A minibinder against a Verrucomicrobiota response regulator

A tryptophan in a surface loop marks the binding site on the target, a response regulator from Verrucomicrobiota. The site also includes a methionine, a phenylalanine, several leucines and many acidic residues. The binder has 66 residues and forms two helices.

Target sequence: MPTRILAVDDEPEITDLIRYHLTRAGYEVDTAANGWEALAAIQQNRPDLMLLDLMLPDLDGFGVCEILRREVTTATIPIVIISAWASPDSRNLGLELGALDYITKPFSPRVLVERVNRLTAQRADRAAK

Starting binder sequence: SFEREYGELAERAQVVYNQIVALYRFLRTPGGEDPEAAAETRAEIRELNAENREIHRQMKALEAAQ

A model of the two together, with the target as the first chain:
């Protein structure tokens, strides 16, 4: 059963790029264009990892993190933030809200795949123990 | 020029984004536990997010015109 990734970004060019490269790497990729859609997608089919843009319409990525961390069933979903903003304050807030990693845009697809591979391998190792 | 317009939009986006971060940090303080203050703060975050979305749209339009 392939590892499931949810990619959340309101730019279809970004979600298309992420889907293309991660599908080729063997992942099953779902997409959402906004924070509320992401929350609905999580309820329908819990992802193994979420790639989350901060600049979303209405419910931003920080708000998504807050909501997910409140509930036991979603609080442990691994989140990697992908954002155009690389300020220390925004990075620190994302990590405080429970994100595992923070990737700045523009990003290399190769680097994205490598980080996703590493994170999913680490979690698979822990689950096997 | 494209360079000037893009730079001005990028600066505005950074200011708006810093304001959003500050508001989320306020929500994590005891002051942010007050329901009326929290509701007002989240309404302000929504307005700033809408402004950032518009700035980002304009930046994309400039990039596409290159």

Nothing here rests on measurement; every structure and outcome is computed. Each mutant is made from, and compared with, the working design, meaning the best design up to that point.

The I45R/H56F mutant shows better predicted binding. In the binder's second helix, Ile45 only grazes target Asp60, whereas Arg45 forms salt bridges with Asp60 and Glu66. Binder His56 brushes target Met55, whereas Phe56 packs against Met55, Ala84 and Trp85, a nonpolar patch suited to a phenyl ring. Binder Tyr24 meanwhile trades its hydrogen bond with target Asp60 for one to the Glu96 backbone. Either substitution could supply the gain, and both are carried forward.

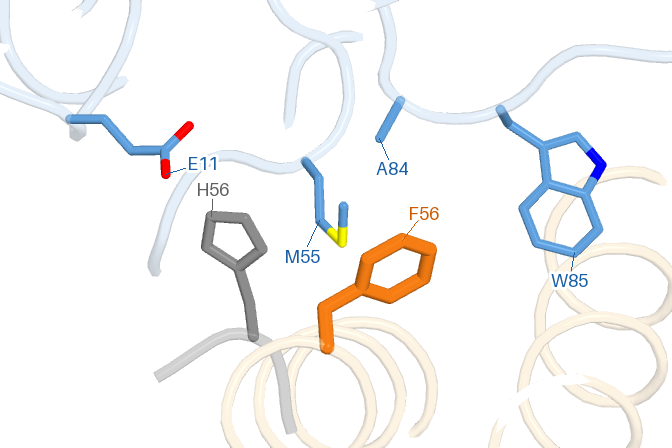
H56F, with the old side chain gray, the new one orange, and target Glu11, Met55, Ala84 and Trp85 blue. Throughout, dashed lines are the polar contacts of just the one model drawn; the discussion ignores those that don't recur across predictions.

The model says A13L/R45E weakens the interface. The binder adopts a different pose: its position 13 moves from target Trp85 to Pro106, and its Glu45 hydrogen-bonds to target His21 in place of the former salt bridges. Repulsion from target Asp60 and Glu66 plausibly contributes.

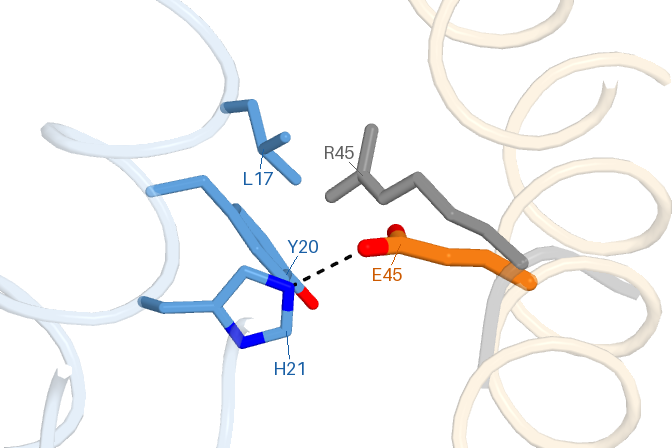
R45E, with the old binder laid onto the new pose, beside target Leu17, Tyr20 and His21.

With I20A/R25Y, predicted affinity falls sharply. In the working design's first helix, Ile20 rests on target Phe62, and Arg25 pairs with target Asp89 and Glu96. The mutant cannot be placed reliably, so there are no new contacts to explain the fall.

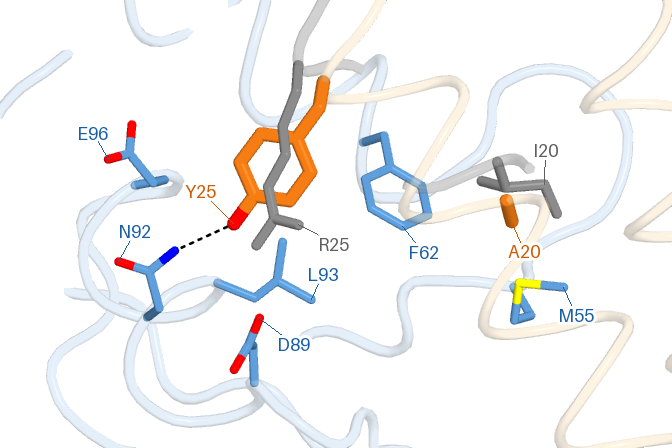
I20A/R25Y beside target Phe62, Asp89, Leu93 and Glu96.

The Y24W/N49F mutant shows poorer predicted binding. Binder Trp24 still packs against target Phe62 and Leu97 but lacks the tyrosine's hydrogen bond to the Glu96 backbone. Binder Phe49 exchanges a hydrogen bond to the target's Leu56 backbone for packing that includes Met55, Asp60 and Trp85. The added bulk may not repay the lost polar contacts.

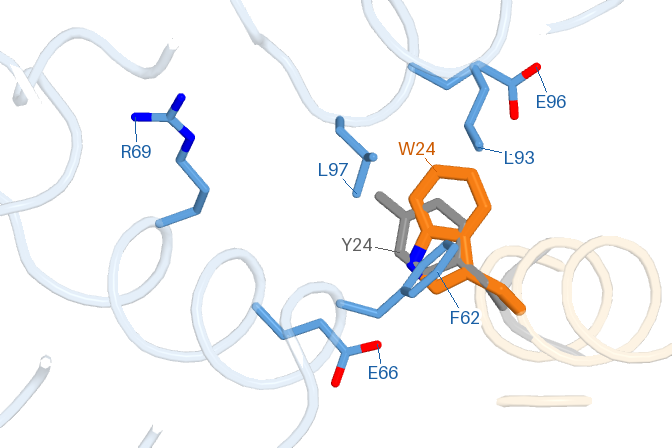
Y24W beside target Phe62, Leu93, Glu96 and Leu97.

The model says I20V/R25K greatly weakens the interface. Both substitutions are conservative, yet no dependable pose emerges. Valine may fall short of target Phe62, and lysine may span target Asp89 and Glu96 less well than arginine, but the effects cannot be separated.

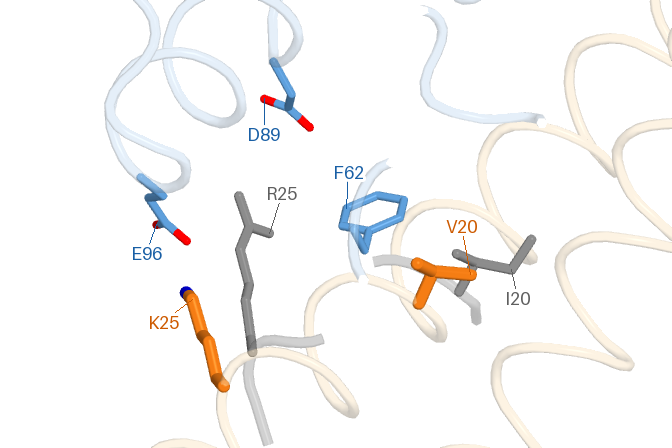
I20V/R25K beside target Phe62, Asp89 and Glu96.

With G31A/F56H, predicted affinity worsens. Binder position 31 lies in a loop and makes no lasting target contact as either residue. Binder His56 only skims target Trp85, where phenylalanine packs against Met55, Ala84 and Trp85, so the more polar ring is the likelier cause.

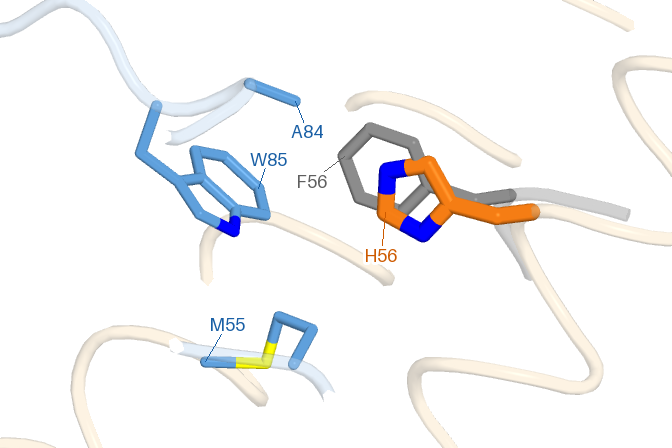
F56H beside target Met55, Ala84 and Trp85.

The S1G/Y24F mutant shows better predicted binding and becomes the working design. The binder's first residue has no stable target contact before or after. Binder Phe24 gives up target Glu66 and the Glu96 backbone hydrogen bond, and packs against Phe62, Leu93, Glu96 and Leu97. In this largely nonpolar setting the hydroxyl appears dispensable.

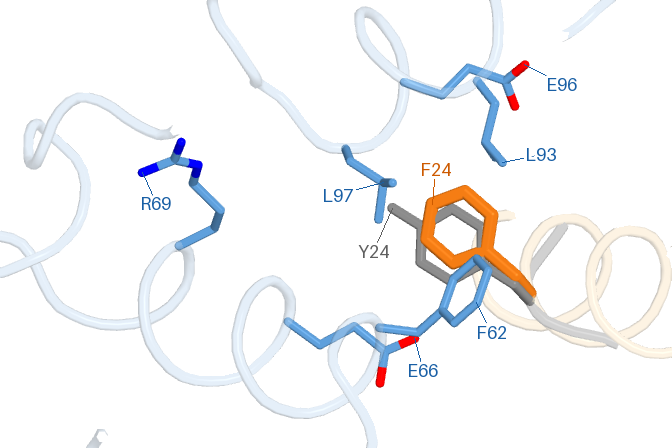
Y24F beside target Phe62, Glu66, Leu93, Glu96 and Leu97.

According to the model, R25Q/R42Y severely weakens the interface. Binder Gln25 hydrogen-bonds to target Glu96 but loses the salt bridges to Asp89 and Glu96. Binder Tyr42 hardly reaches target Glu66, the arginine's former partner. Removing positive charge from this acidic interface probably outweighs any relief of repulsion from target Arg70.

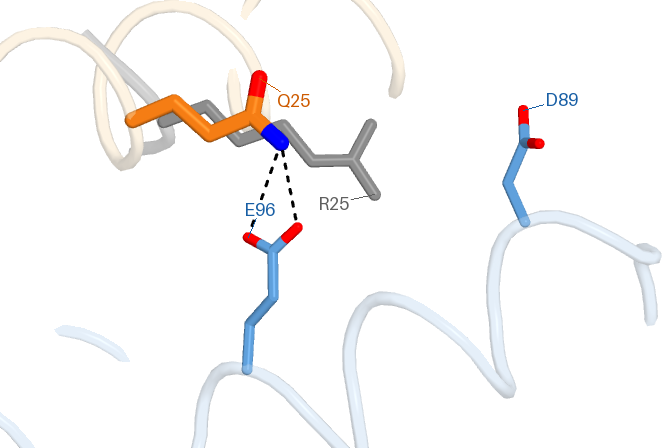
R25Q beside target Asp89 and Glu96.

For F24S/K60N, computed affinity is far lower, and the pose is too uncertain to interpret. The substitutions remove the binder ring that lies against target Phe62, Leu93 and Leu97, along with the lysine that pairs with target Glu11. Either loss could matter.

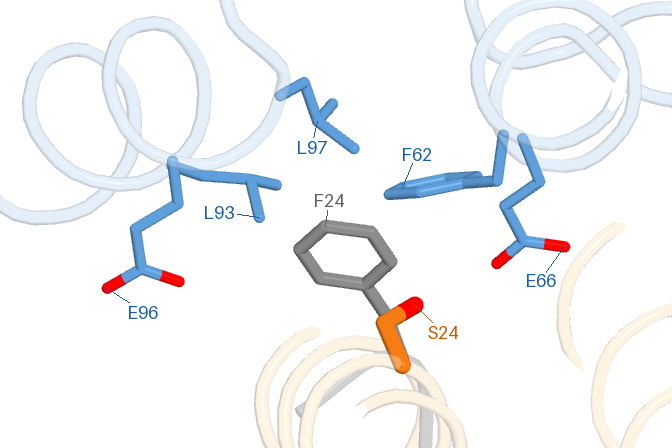
F24S beside target Phe62, Leu93, Glu96 and Leu97.

The R28Y/R46L/F56G/K60R mutant shows much poorer predicted binding. Binder Tyr28 swaps packing on target Glu96 for a hydrogen bond to Arg69, binder Leu46 settles against target Asp58, and binder Arg60 keeps the salt bridge to target Glu11. Glycine at binder position 56 abandons target Met55, Ala84 and Trp85 and may loosen its own helix, making it a plausible but unproven cause.

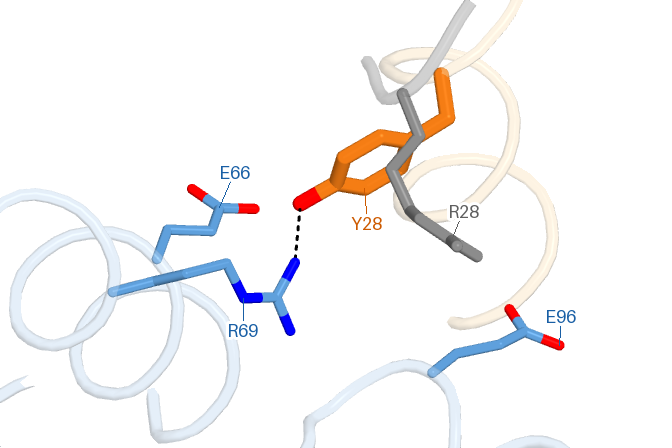
R28Y beside target Glu66, Arg69 and Glu96.

The model says Y17Q/N18D/V21I/E36V strengthens the interface, and all four substitutions are kept. Binder Gln17 lies against target Trp85 as the tyrosine does, while binder positions 18 and 36 make no persistent contact. The larger Ile21 of the binder retains target Leu93 and also reaches Trp85. That tryptophan gains binder Ile20 too, but loses binder Ala13 and Phe56. Aliphatic packing around its ring may help, although no substitution is tested alone.

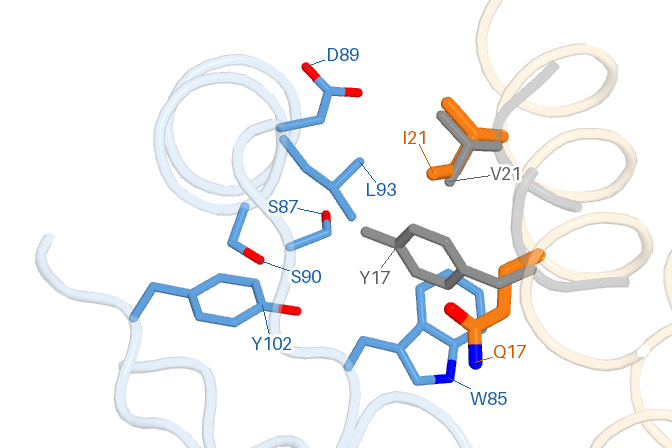
Y17Q/V21I beside target Trp85, Asp89, Ser90 and Leu93.

With R53L/F56A, predicted affinity declines. Binder Leu53 preserves packing against target Met55, Leu56 and Pro57, but cannot reproduce the arginine's salt bridge to Asp10 or its hydrogen bond to the Met55 backbone. Binder Ala56 loses target Ala84 and scarcely meets Met55. A new hydrogen bond from binder Gln17 to target Trp85 apparently fails to compensate.

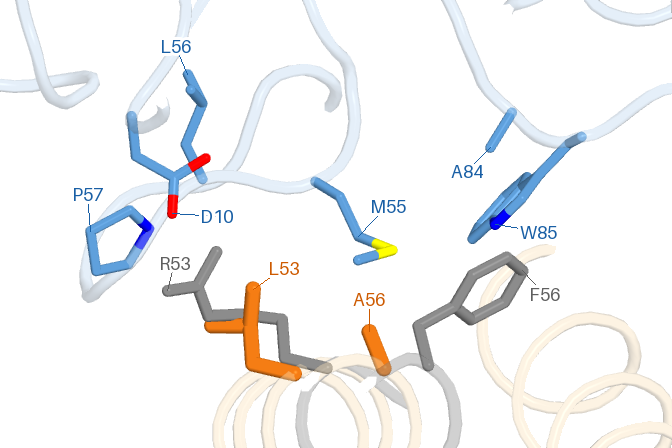
R53L/F56A beside target Asp10, Met55, Leu56, Pro57 and Ala84.

The R45K/R53Y mutant shows far poorer computed binding. Binder Lys45 pairs with target Asp60 but not Glu66, and binder Tyr53 replaces the salt bridge to target Asp10 with a hydrogen bond and packing. Binder Arg25 also loses target Asp89, suggesting a general erosion of charge pairing.

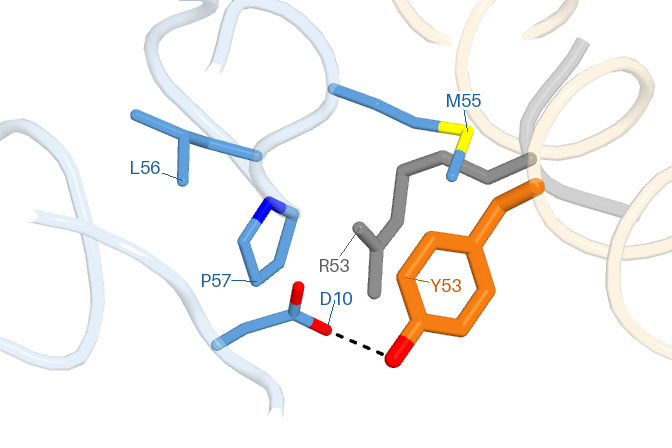
R53Y beside target Asp10, Met55, Leu56 and Pro57.

In the model, L27Y/R53M greatly weakens the interface. Binder Tyr27 makes fuller contact with target Glu66, and binder Met53 keeps the packing against target Met55, Leu56 and Pro57. However, the arginine's polar contacts disappear, as do the salt bridges from binder Arg25 and Arg42 to target Asp89 and Glu66, respectively. Packing alone again seems insufficient at position 53.

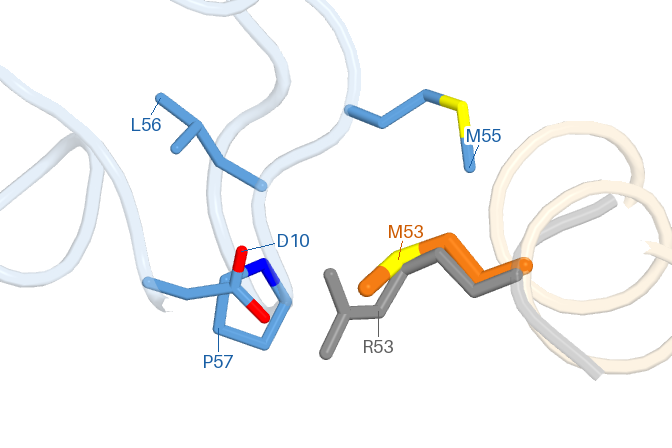
R53M beside target Asp10, Met55, Leu56 and Pro57.

With R45I/F56H, predicted affinity drops steeply. Binder Ile45 forfeits the salt bridges to target Asp60 and Glu66, while binder His56 holds target Met55 but loses Ala84. Binder Phe24 shifts from target Glu96 and Leu97 toward Asp60, a carboxylate to which it can offer no hydrogen bond.

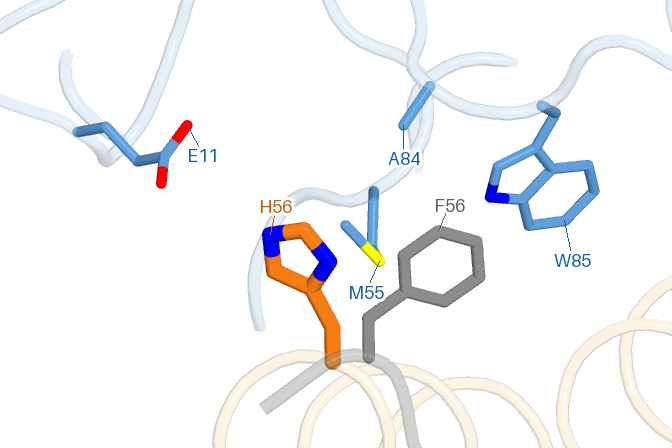
F56H beside target Glu11, Met55, Ala84 and Trp85.

The R25Q/N49Y mutant shows much poorer predicted binding and yields no trustworthy pose. In the working design, Arg25 pairs with target Asp89 and Glu96, and Asn49 hydrogen-bonds to the backbone of target Leu56. Lost charge or crowding against that loop could be responsible.

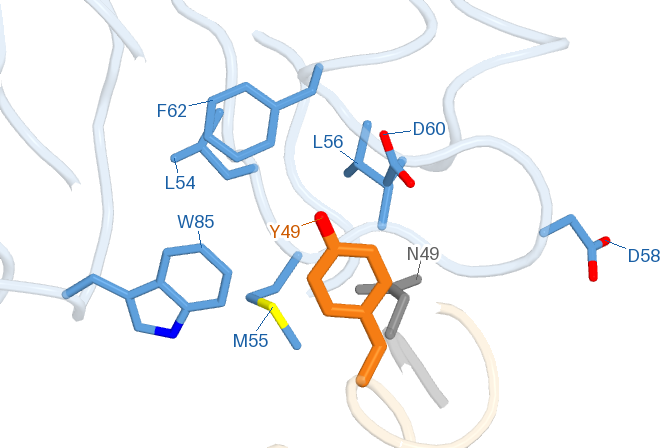
N49Y beside target Met55, Leu56, Asp58 and Asp60.

The model says F24Y/R45I strengthens the interface, and both reversions enter the working design. Binder Ile45 again gives up the salt bridges to target Asp60 and Glu66. This time binder Tyr24, leaving target Glu96 and Leu97, hydrogen-bonds to Asp60 and the Gly63 backbone while packing against Phe62, Glu66 and Leu93. The positions appear coupled: tyrosine seems to pay off when Arg45 no longer occupies target Asp60.

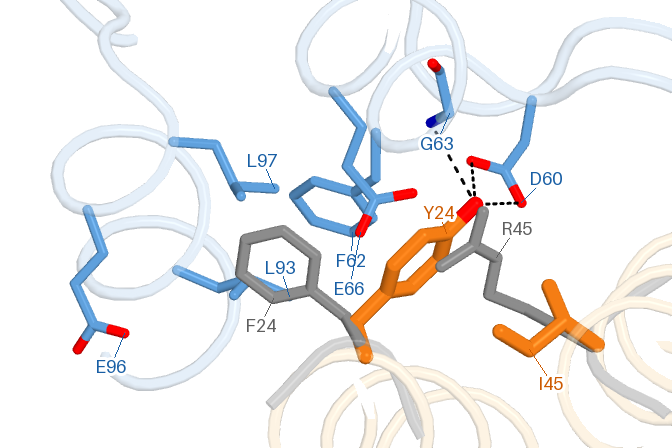
F24Y/R45I beside target Asp60, Phe62, Gly63, Glu66 and Leu93.

For I21L/R42Y, expected affinity is lower. Binder Leu21 keeps target Trp85, Asp89, Ser90 and Leu93 and adds Phe62. Binder Tyr42 hydrogen-bonds to target Glu66 and Arg70 in place of the Glu66 salt bridge. The lost charge may matter, but the contacts offer no clear explanation.

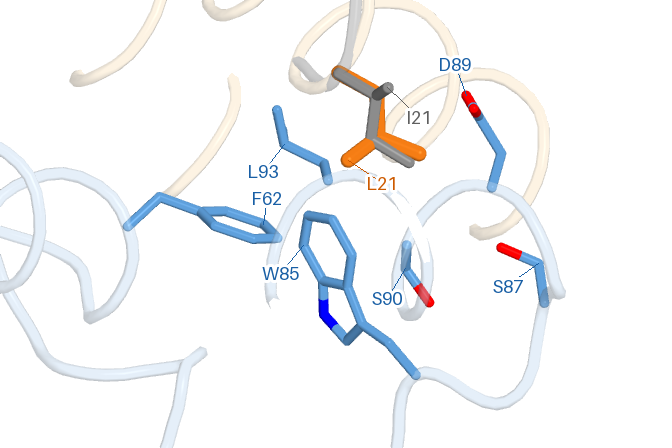
I21L beside target Phe62, Trp85, Asp89, Ser90 and Leu93.

The Y24W/K60N mutant shows poorer predicted binding. Binder Trp24 retains the tyrosine's packing and its hydrogen bond to target Asp60, but not the one to the Gly63 backbone. Binder Asn60 loses the salt bridge to target Glu11, and binder Asn49 loses a hydrogen bond to the backbone of target Asp58. Either substitution may be at fault.

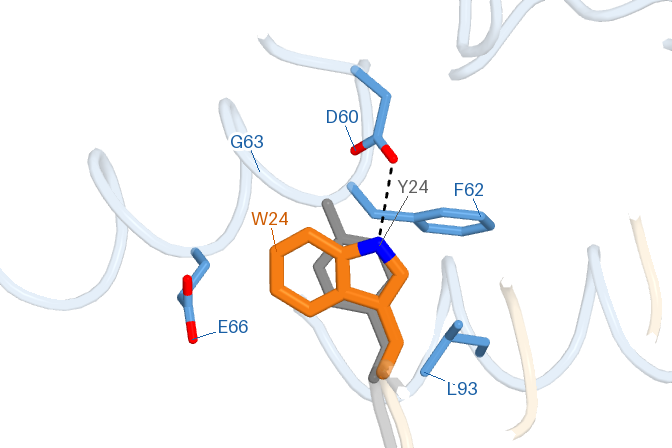
Y24W beside target Asp60, Phe62, Gly63, Glu66 and Leu93.

The best design overall is the one produced by F24Y/R45I. It differs from the start by S1G/Y17Q/N18D/V21I/E36V/H56F and is predicted to bind far better, with a confidently modelled interface.

Final binder sequence: GFEREYGELAERAQVVQDQIIALYRFLRTPGGEDPVAAAETRAEIRELNAENREIFRQMKALEAAQ

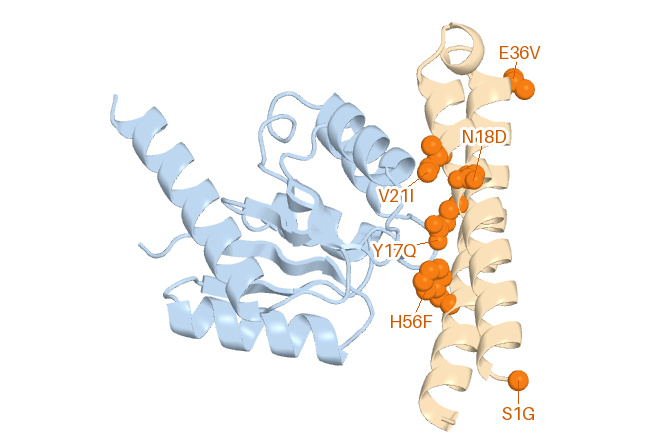
The final complex, with the target pale blue, the binder pale orange and side chains that differ from the start as orange spheres.

The predictions favor a binder that covers the target's nonpolar patches and meets its acidic residues with positive charge. On the first helix, this means isoleucines at positions 20 and 21 against target Trp85, and an aromatic ring at 24 against target Phe62 and Leu93. The preferred ring is a tyrosine that reaches target Asp60 and Gly63, accompanied by binder Ile45; with binder Arg45, phenylalanine appears to do better. On the second helix, the predictions favor phenylalanine at 56 against target Met55 and Ala84, and a small polar asparagine at 49 for the target's loop backbone.

Around these, binder Arg25, Arg42, Arg46, Arg53 and Lys60 pair with target Glu96, Glu66, Asp58, Asp10 and Glu11, respectively. The predictions disfavor replacing these basic residues, shrinking position 20, placing tryptophan or serine at 24, an acid at 45 or an aromatic ring at 49, and giving up phenylalanine at 56. Because every mutant combines substitutions, each single-position preference remains an inference.